# Tuning a nanobody against a DUF1033 family protein

The target, a DUF1033 family protein from the Terrabacteria group: MWTVTKIRADYEGWWLFSDWPENIVEKYQYQDFDDMFKHYQQLINQCKVQFDNYVTGKYNIYAFYNNCDMNYCEDCEEDLQIFYSFIVLQNNEVYYKLPIID

The starting nanobody: QVQLQESGGGLVQPGGSLRLSCAASGFISDGDILGWVRQAPGEGREWVSAIVVRDDAGYYADSVKGRFTIARDNVKNTLYLLMDSLKSDDTAVYYCARTKSRSIYDVSRYHYWGQGTQVTVSS

Predicted complex (target, then binder):
């Protein structure tokens, strides 16, 4: 079982902090890798067009963001950048071997 | 108000090891992230490592991954950085710092800082 999760957080999704699943805003499930990976590529390519910026980090995970899309962090007493990331799961475990999408 | 004091810096040969300590006074909560940041002469500040208190998990910059280990002693309220396989480009002043931001690599988000401890790696 394959799952693509879309994460909305005030940090890049590749850090995978222990509470990262609390930030999932969208989920898509698939039976096999090929169907999952086709949709994952479409999501990444769509986001490359739709967002102002992106950066890649650990495990080739993308983080997309728009300028001025901030969330006030009361504990930090400052505005933090909002990032959208995609985390892929294989049998409910994080899949670390995604390639860069070109 | 949290106060941070580093110790354990010194002169060491390439390939050597050091353990840095950071004594924290005041309250540390689950929302805190404690980190190590270094600054070489004439350079900007470079994030090295952080521990997220809530999950007691360490995170590392690529430049130090596999060589450095961050750890925390809750009883002593002390943060450690174990540095192994030291190289000349690890020479820097090392600061202990605290943030509540999950942008753990972003040194501009760290609001409480120690005074720093010098690490010099030279033959």
């Amino acid at each position: 079982m394959w799952t693509v999760t879309k994460i909305r957080a005030d940090y890049e999704g590749w850090w995978l902090f222990s509470d990262w699943p609390e930030n999932i805003v969208e989920k898509y499930q698939y039976q096999d890798f090929d169907d999952m990976f086709k949709h994952y590529q479409q999501l990444i390519n769509q986001c490359k067009v739709q967002f102002d910026n992106y950066v890649t980090g650990k495990y080739n995970i993308y983080a997309f963001y728009n300028n001025c899309d901030m969330n006030y962090c009361e504990d930090c007493e400052e505005d933090l950048q909002i990032f959208y990331s995609f985390i892929v799961l294989q049998n409910n475990e994080v899949y670390y071997k995604l390639p860069i999408i070109d | 108000q949290v106060q941070l004091q580093e110790s354990g810096g010194g002169l060491v040969q390439p390939g050597g090891s050091l353990r840095l300590s950071c004594a924290a006074s005041g309250f540390i909560s689950d929302g805190d992230i404690l980190g190590w940041v270094r600054q070489a002469p004439g350079e900007g500040r470079e994030w090295v490592s952080a521990i997220v208190v809530r999950d007691d998990a360490g995170y590392y910059a690529d430049s130090v991954k596999g060589r450095f280990t961050i750890a925390r002693d809750n009883v002593k309220n002390t943060l450690y950085l174990l540095m192994d396989s030291l190289k000349s480009d690890d020479t820097a002043v090392y600061y202990c710092a605290r943030t509540k931001s999950r942008s753990i690599y972003d040194v501009s988000r760290y609001h409480y800082w120690g005074q720093g401890t010098q690490v010099t790696v030279s033959s």

The site on the target combines aromatic and hydrophobic side chains (Tyr11, Trp15, Phe17, Leu80) with many acidic ones, including Glu12, Asp19, Asp75 and Glu78. The nanobody meets it mainly through its CDR2 and CDR3 loops. Numbering runs sequentially along each chain and follows no antibody scheme.

All structures and binding effects described here come from computational prediction, not from laboratory measurement. Each step makes replacements in the working design, meaning the best binder so far.

## 1. p.Arg109Thr

How does the p.Arg109Thr variant bind compared with the starting design?

Result: It is predicted to bind more weakly. In CDR3, Arg109 lies against target Glu78 and Leu80, forms a salt bridge with Glu78 and hydrogen-bonds to the Asp79 backbone. Threonine probably lacks the reach and charge for this, though the variant yields no reliable structure to inspect. Arg109 stays.

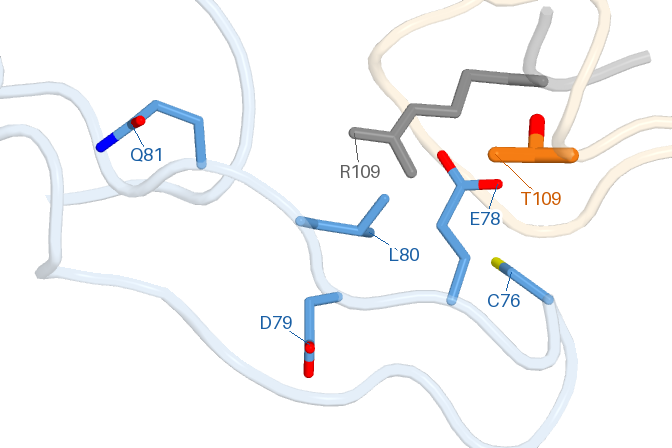
Position 109 in p.Arg109Thr, with the old side chain gray, the new one orange and target residues, including Glu78, Asp79 and Leu80, blue. In every panel, a dashed line is a polar contact in that particular model; the text goes by what most predictions agree on, which may be fewer bonds.

## 2. p.Ser101Trp and p.His111Asn

If the working design acquires p.Ser101Trp and p.His111Asn, which way does binding move?

Result: Downward, according to the prediction. In CDR3, Ser101 rests on target Leu80 and His111 hydrogen-bonds to target Glu78. The variant cannot be placed with confidence, so its contacts are unknown and neither replacement can be singled out. Both are dropped.

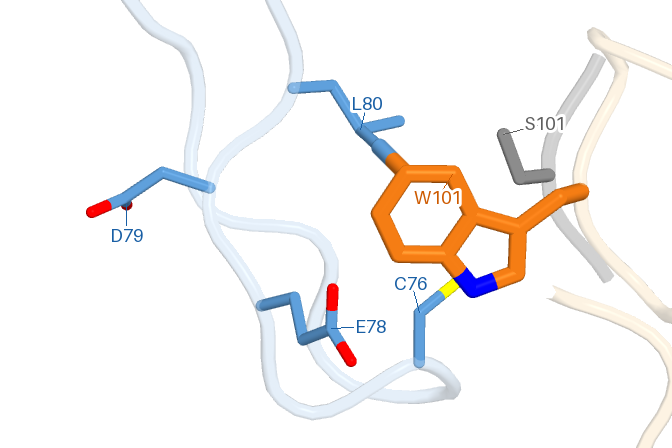
The p.Ser101Trp replacement beside target Glu78, Asp79 and Leu80.

## 3. p.Gly31Lys

Would the nanobody bind better or worse after p.Gly31Lys?

Result: Better, as modelled. Gly31 in CDR1 has no lasting contact with the target, whereas lysine reaches target Asp75, lying against it and forming a salt bridge. Pairing a long, positive side chain with this acid plausibly explains the gain. Lys31 joins the working design.

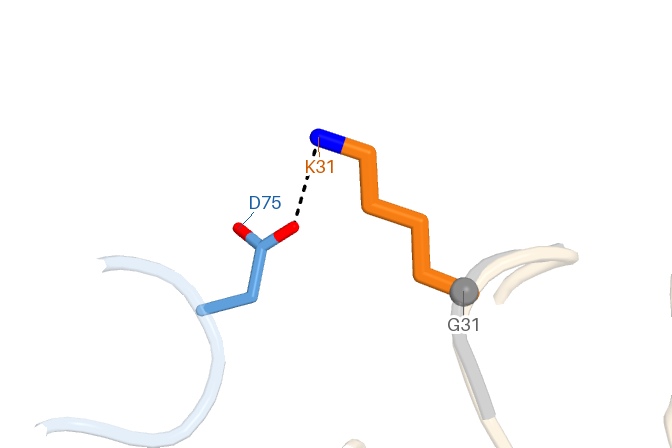
The p.Gly31Lys replacement with target Asp75.

## 4. p.Val52Phe and p.His111Lys

Do p.Val52Phe and p.His111Lys together enhance binding?

Result: Yes, they enhance predicted binding. In CDR2, Val52 touches target Phe17, and the larger phenylalanine extends to Asp19 too. Lys111 turns histidine's hydrogen bond with target Glu78 into a salt bridge. Either could account for the gain, which comes although binder Lys31 loses its packing against target Asp75, and binder Asp55 part of its contact with target Ser18. Both are kept.

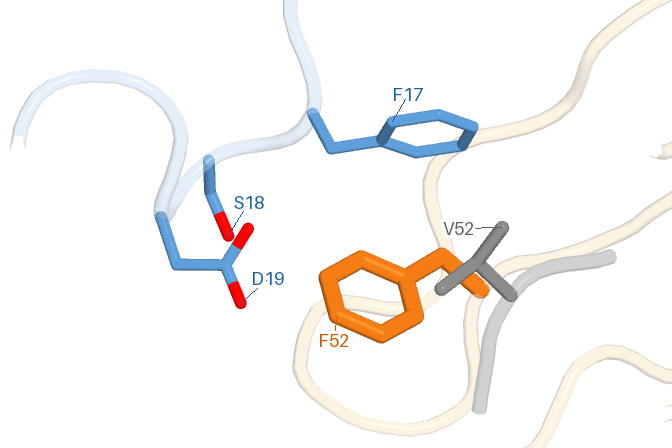
The p.Val52Phe replacement near target Phe17, Ser18 and Asp19.

## 5. p.Phe52Trp and p.Tyr59Asn

Would p.Phe52Trp with p.Tyr59Asn, both in CDR2, tighten or loosen the grip?

Result: Tighten it, by a large computed margin. Trp52 covers target Phe17 and Asp19 with a broader ring system. Asn59 keeps tyrosine's contact with target Trp15, gives up Phe17 and adds a hydrogen bond to Lys58.

Elsewhere, binder Asp55 regains its full contact with target Ser18, binder Ser103 meets target Tyr11, and binder Lys65 no longer sits near the like charge of target Lys58. Binder Arg54 loses its salt bridge to target Asp19. The credit belongs to the pair, and both carry forward.

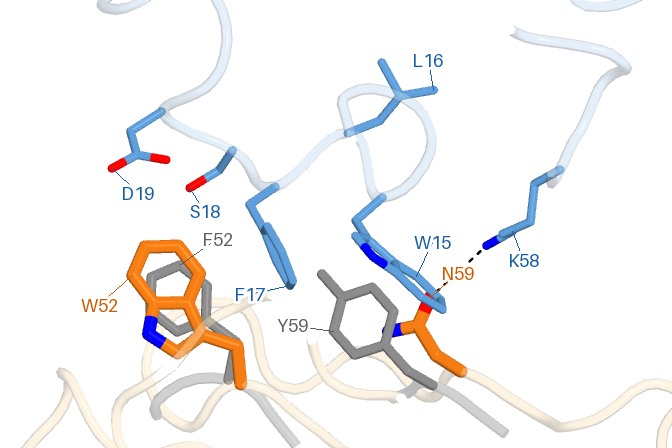
The p.Phe52Trp and p.Tyr59Asn replacements with target Trp15, Phe17, Asp19 and Lys58.

## 6. p.Ser103Gln

How does the p.Ser103Gln variant compare with the working design?

Result: It is expected to bind more weakly. Ser103 in CDR3 touches target Tyr11 and hydrogen-bonds to Glu12. The longer glutamine keeps Tyr11 but bonds to the target's Asp10 backbone instead. Hydrogen bonds from binder Asn59 to target Lys58 and from binder Arg109 to target Asp79 also vanish, so the exchange seems to cost more than it returns. Ser103 stays.

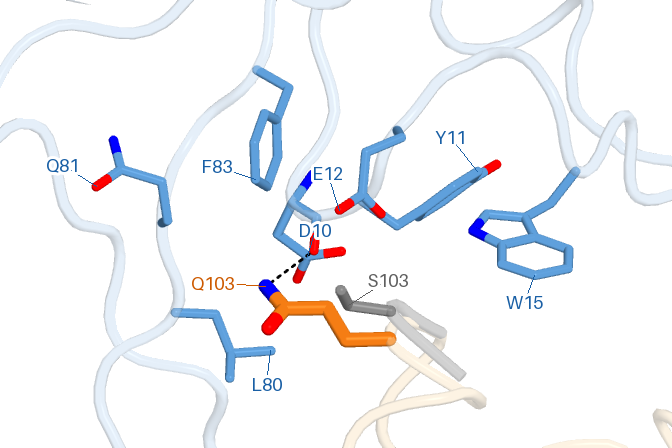
The p.Ser103Gln replacement among target Asp10, Tyr11 and Glu12.

## 7. p.Trp52Leu

Suppose the working design takes on p.Trp52Leu: where does binding go?

Result: Steeply downward, in the model. Leucine still touches target Phe17 but misses Asp19. The binder also loses the Lys31 salt bridge and the packing of Ser101 and Ser103 against target Leu80 and Tyr11, which suggests that the large ring helps seat the other loops. Trp52 stays.

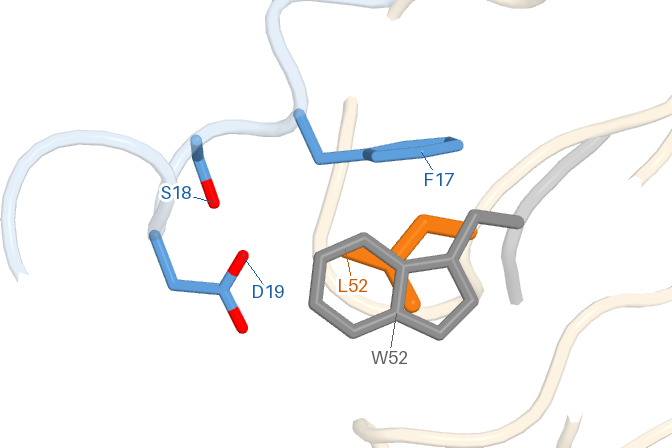
The p.Trp52Leu replacement beside target Phe17, Ser18 and Asp19.

## 8. p.Tyr105Ser

Is binding better or worse after p.Tyr105Ser?

Result: Better, by prediction. Tyr105 in CDR3 lies against target Glu12 and Trp15 and hydrogen-bonds to Glu12, while serine retains only the Trp15 contact. The contacts do not explain this improvement. Ser105 enters the working design.

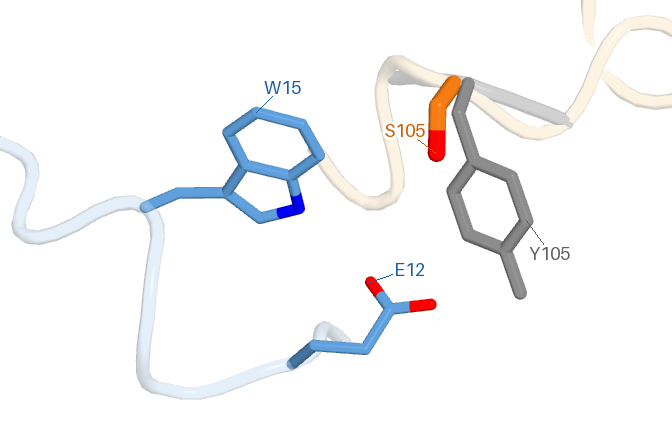
The p.Tyr105Ser replacement with target Glu12 and Trp15.

## 9. p.Trp52Ile

Does p.Trp52Ile enhance binding to the target?

Result: No, it reduces computed binding. Like leucine, isoleucine reaches target Phe17 but not Asp19, and binder Asp55 no longer nestles against target Ser18. A smaller aliphatic side chain apparently covers this patch less well than tryptophan, which is retained.

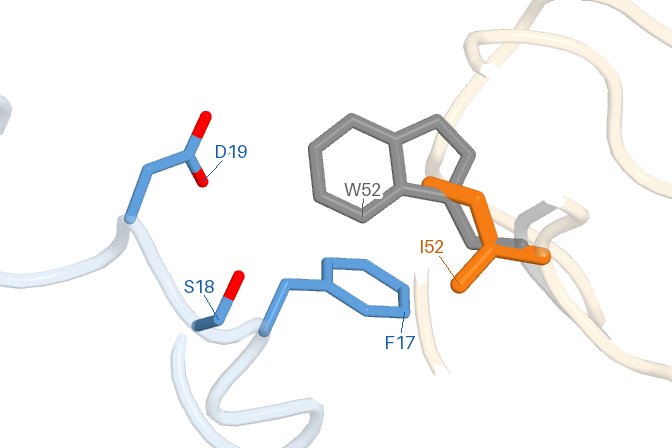
The p.Trp52Ile replacement near target Phe17, Ser18 and Asp19.

## 10. p.Lys100Leu

Would p.Lys100Leu tighten or loosen the hold on the target?

Result: Neither, as predicted binding is about the same. Lys100 in CDR3 leans on target Asp75 and Cys76 without forming a salt bridge, and leucine keeps the Asp75 contact. The charge here seems to matter little. With no clear gain, Lys100 stays.

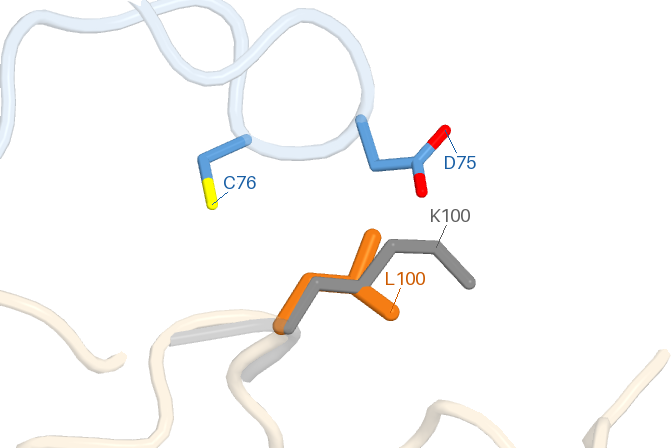
The p.Lys100Leu replacement beside target Asp75 and Cys76.

## 11. p.Lys31Tyr and p.Lys100Ile

How does a variant with p.Lys31Tyr and p.Lys100Ile bind relative to the working design?

Result: More weakly, as modelled. Ile100 adds target Cys73 to the existing Asp75 and Cys76 contacts, but Tyr31 forfeits the salt bridge to target Asp75 and finds no stable partner. Steps 3 and 10 point to that lost bridge as the likelier cause, though neither replacement is tested alone. Both are set aside.

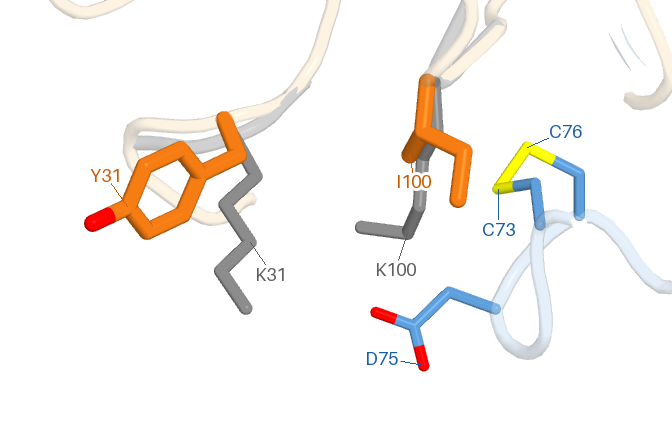
The p.Lys100Ile and p.Lys31Tyr replacements with target Cys73, Asp75 and Cys76.

## 12. p.Arg109Val and p.Lys111Trp

If p.Arg109Val and p.Lys111Trp are introduced, in which direction does binding move?

Result: Far downward, the model predicts. Arg109 and Lys111 each form a salt bridge with target Glu78. Val109 only grazes that acid and loses target Asp79 and Leu80, while Trp111 makes no consistent contact. Uncharged, hydrophobic side chains appear poorly suited to this acidic strand, and neither is kept.

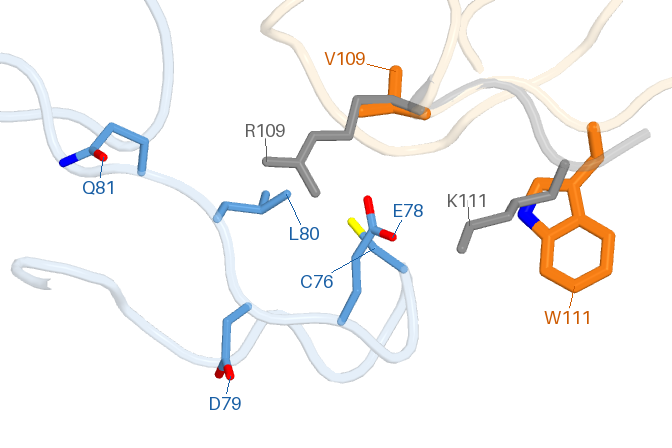
The p.Arg109Val and p.Lys111Trp replacements near target Glu78, Asp79 and Leu80.

## 13. p.Asn59Tyr and p.Ser103Gln

Would the nanobody bind better or worse with p.Asn59Tyr and p.Ser103Gln?

Result: Neither, it is expected to be similar. Tyr59 touches target Phe17 as well as Trp15. Gln103 trades the bond to target Glu12 for bonds to the Asp10 and Gln81 backbones, and touches Leu80 alongside Tyr11. Binder Tyr60 and Asp62 now engage target Lys58, but binder Asp55 and Arg109 lose their bonds to the target backbone. Gains and losses may cancel, and the working design is unchanged.

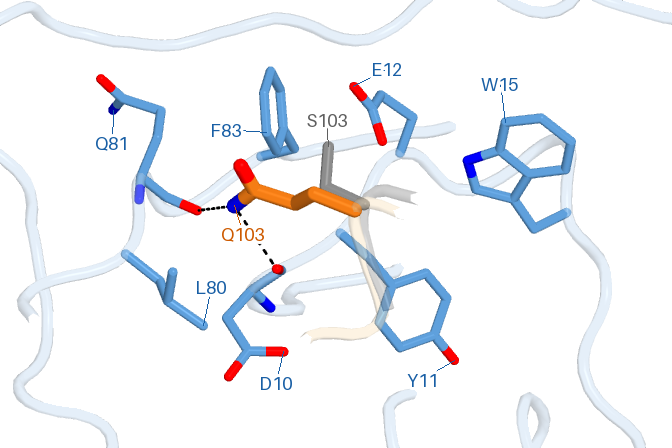
The p.Ser103Gln replacement among target Asp10, Tyr11, Glu12, Leu80 and Gln81.

## 14. p.Trp52Phe and p.Lys111His

Does combining p.Trp52Phe with p.Lys111His enhance binding?

Result: No, predicted binding is essentially unaltered. Phe52 keeps target Phe17 and loses Asp19, which instead forms a salt bridge with binder Arg54. His111 meets target Glu78 through packing and a hydrogen bond in place of lysine's salt bridge. These substitutes may make up for what is lost. Trp52 and Lys111 remain.

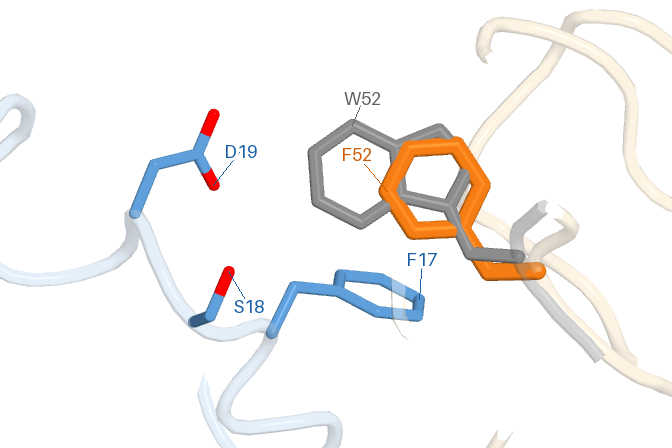
The p.Trp52Phe replacement with target Phe17, Ser18 and Asp19.

## 15. p.Arg54Tyr and p.Arg109Val

Do p.Arg54Tyr and p.Arg109Val tighten or loosen the grip?

Result: They loosen the modelled grip greatly. Arg54 in CDR2 only brushes target Ser18 and Asp19, and tyrosine brushes just Ser18, though neighbouring binder Asp55 loses a hydrogen bond to that serine. Val109 again reduces arginine's hold on target Glu78, Asp79 and Leu80 to a faint touch on Glu78. That is probably the larger cost, although the pair does not isolate it. Both arginines stay.

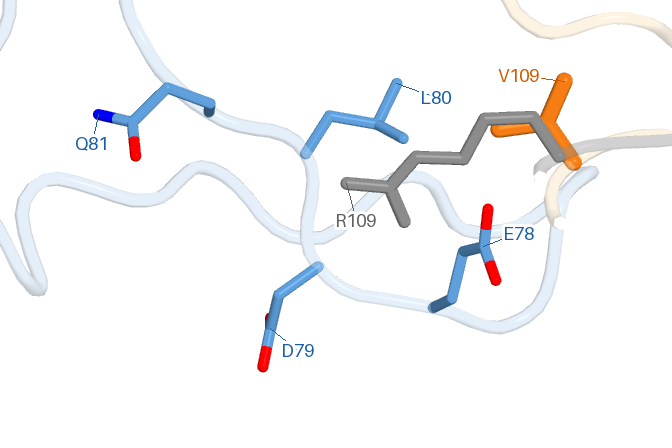
The p.Arg109Val replacement beside target Glu78, Asp79, Leu80 and Gln81.

## 16. p.Asp55His

How does binding of the p.Asp55His variant compare with that of the working design?

Result: It is computed to be weaker. Asp55 in CDR2 hydrogen-bonds to both the side chain and backbone of target Ser18. Histidine remains in contact but makes neither bond, suggesting that the compact carboxylate fits better. Binder Trp52 and Arg109 also lose some packing, while binder Lys31 gains some. Asp55 stays.

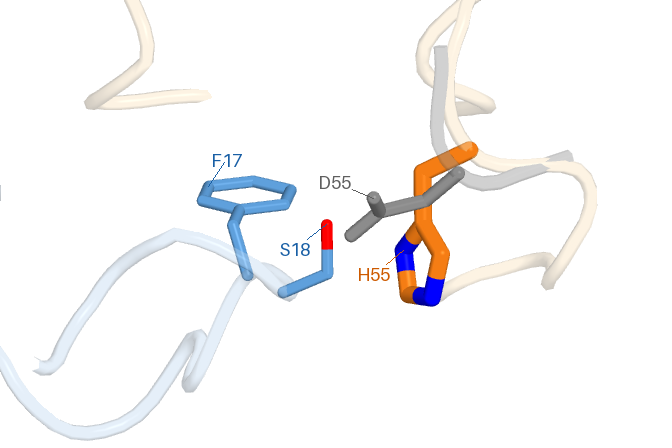
The p.Asp55His replacement near target Phe17 and Ser18.

## 17. p.Arg109Trp

Were the working design to acquire p.Arg109Trp, which way would binding move?

Result: Sharply downward, by prediction. Tryptophan keeps none of arginine's contacts with target Glu78, Asp79 and Leu80, finds no steady alternative, and the nanobody shifts on the target. Bulk seems no substitute for a flexible, positive hydrogen-bond donor. Arg109 stays.

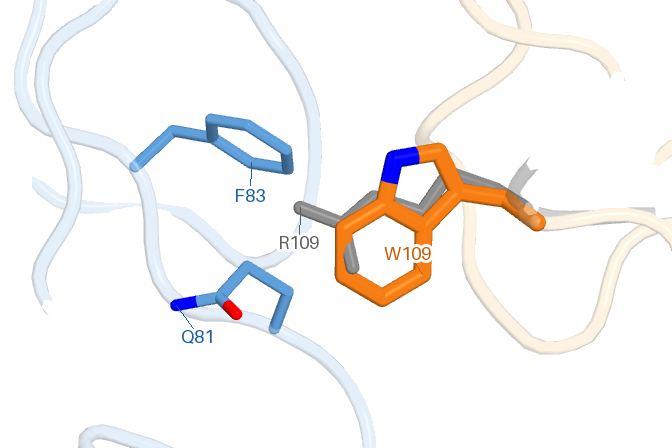
The p.Arg109Trp replacement with target Gln81 and Phe83, the old binder overlaid on the new pose.

## The resulting design

The best design is the one reached in step 8, which is predicted to bind far better than the start and has a confidently modelled interface. Relative to the start, it carries p.Gly31Lys, p.Val52Trp, p.Tyr59Asn, p.Tyr105Ser and p.His111Lys.

Its sequence: QVQLQESGGGLVQPGGSLRLSCAASGFISDKDILGWVRQAPGEGREWVSAIWVRDDAGNYADSVKGRFTIARDNVKNTLYLLMDSLKSDDTAVYYCARTKSRSISDVSRYKYWGQGTQVTVSS

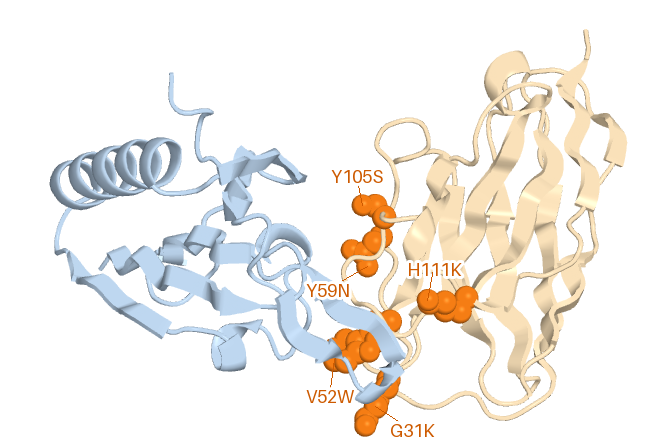
The whole complex, with the target pale blue, the binder pale orange and side chains that differ from the start as orange spheres.

## What this target wants from a binder

The predictions favor positive side chains that pair with the target's acids: Arg109 and Lys111 at target Glu78, and Lys31 at target Asp75. Every variant lacking Arg109 fares worse, whereas histidine at 111 is tolerated alongside Phe52, and binder position 100 accepts leucine.

They also favor an aromatic ring at binder position 52 over target Phe17, and aspartate at 55 to hydrogen-bond with target Ser18. Serine is preferred to tyrosine at binder position 105, and to glutamine at 103 when that is the only replacement. Binder Trp47, Arg102 and Ile104 cover the target's aromatic residues, with Arg102 also bridging to target Asp19, but no step tests them.

The changes to avoid, on these predictions, are uncharged residues at binder position 109, loss of the lysine at 31, leucine or isoleucine at 52, and histidine at 55.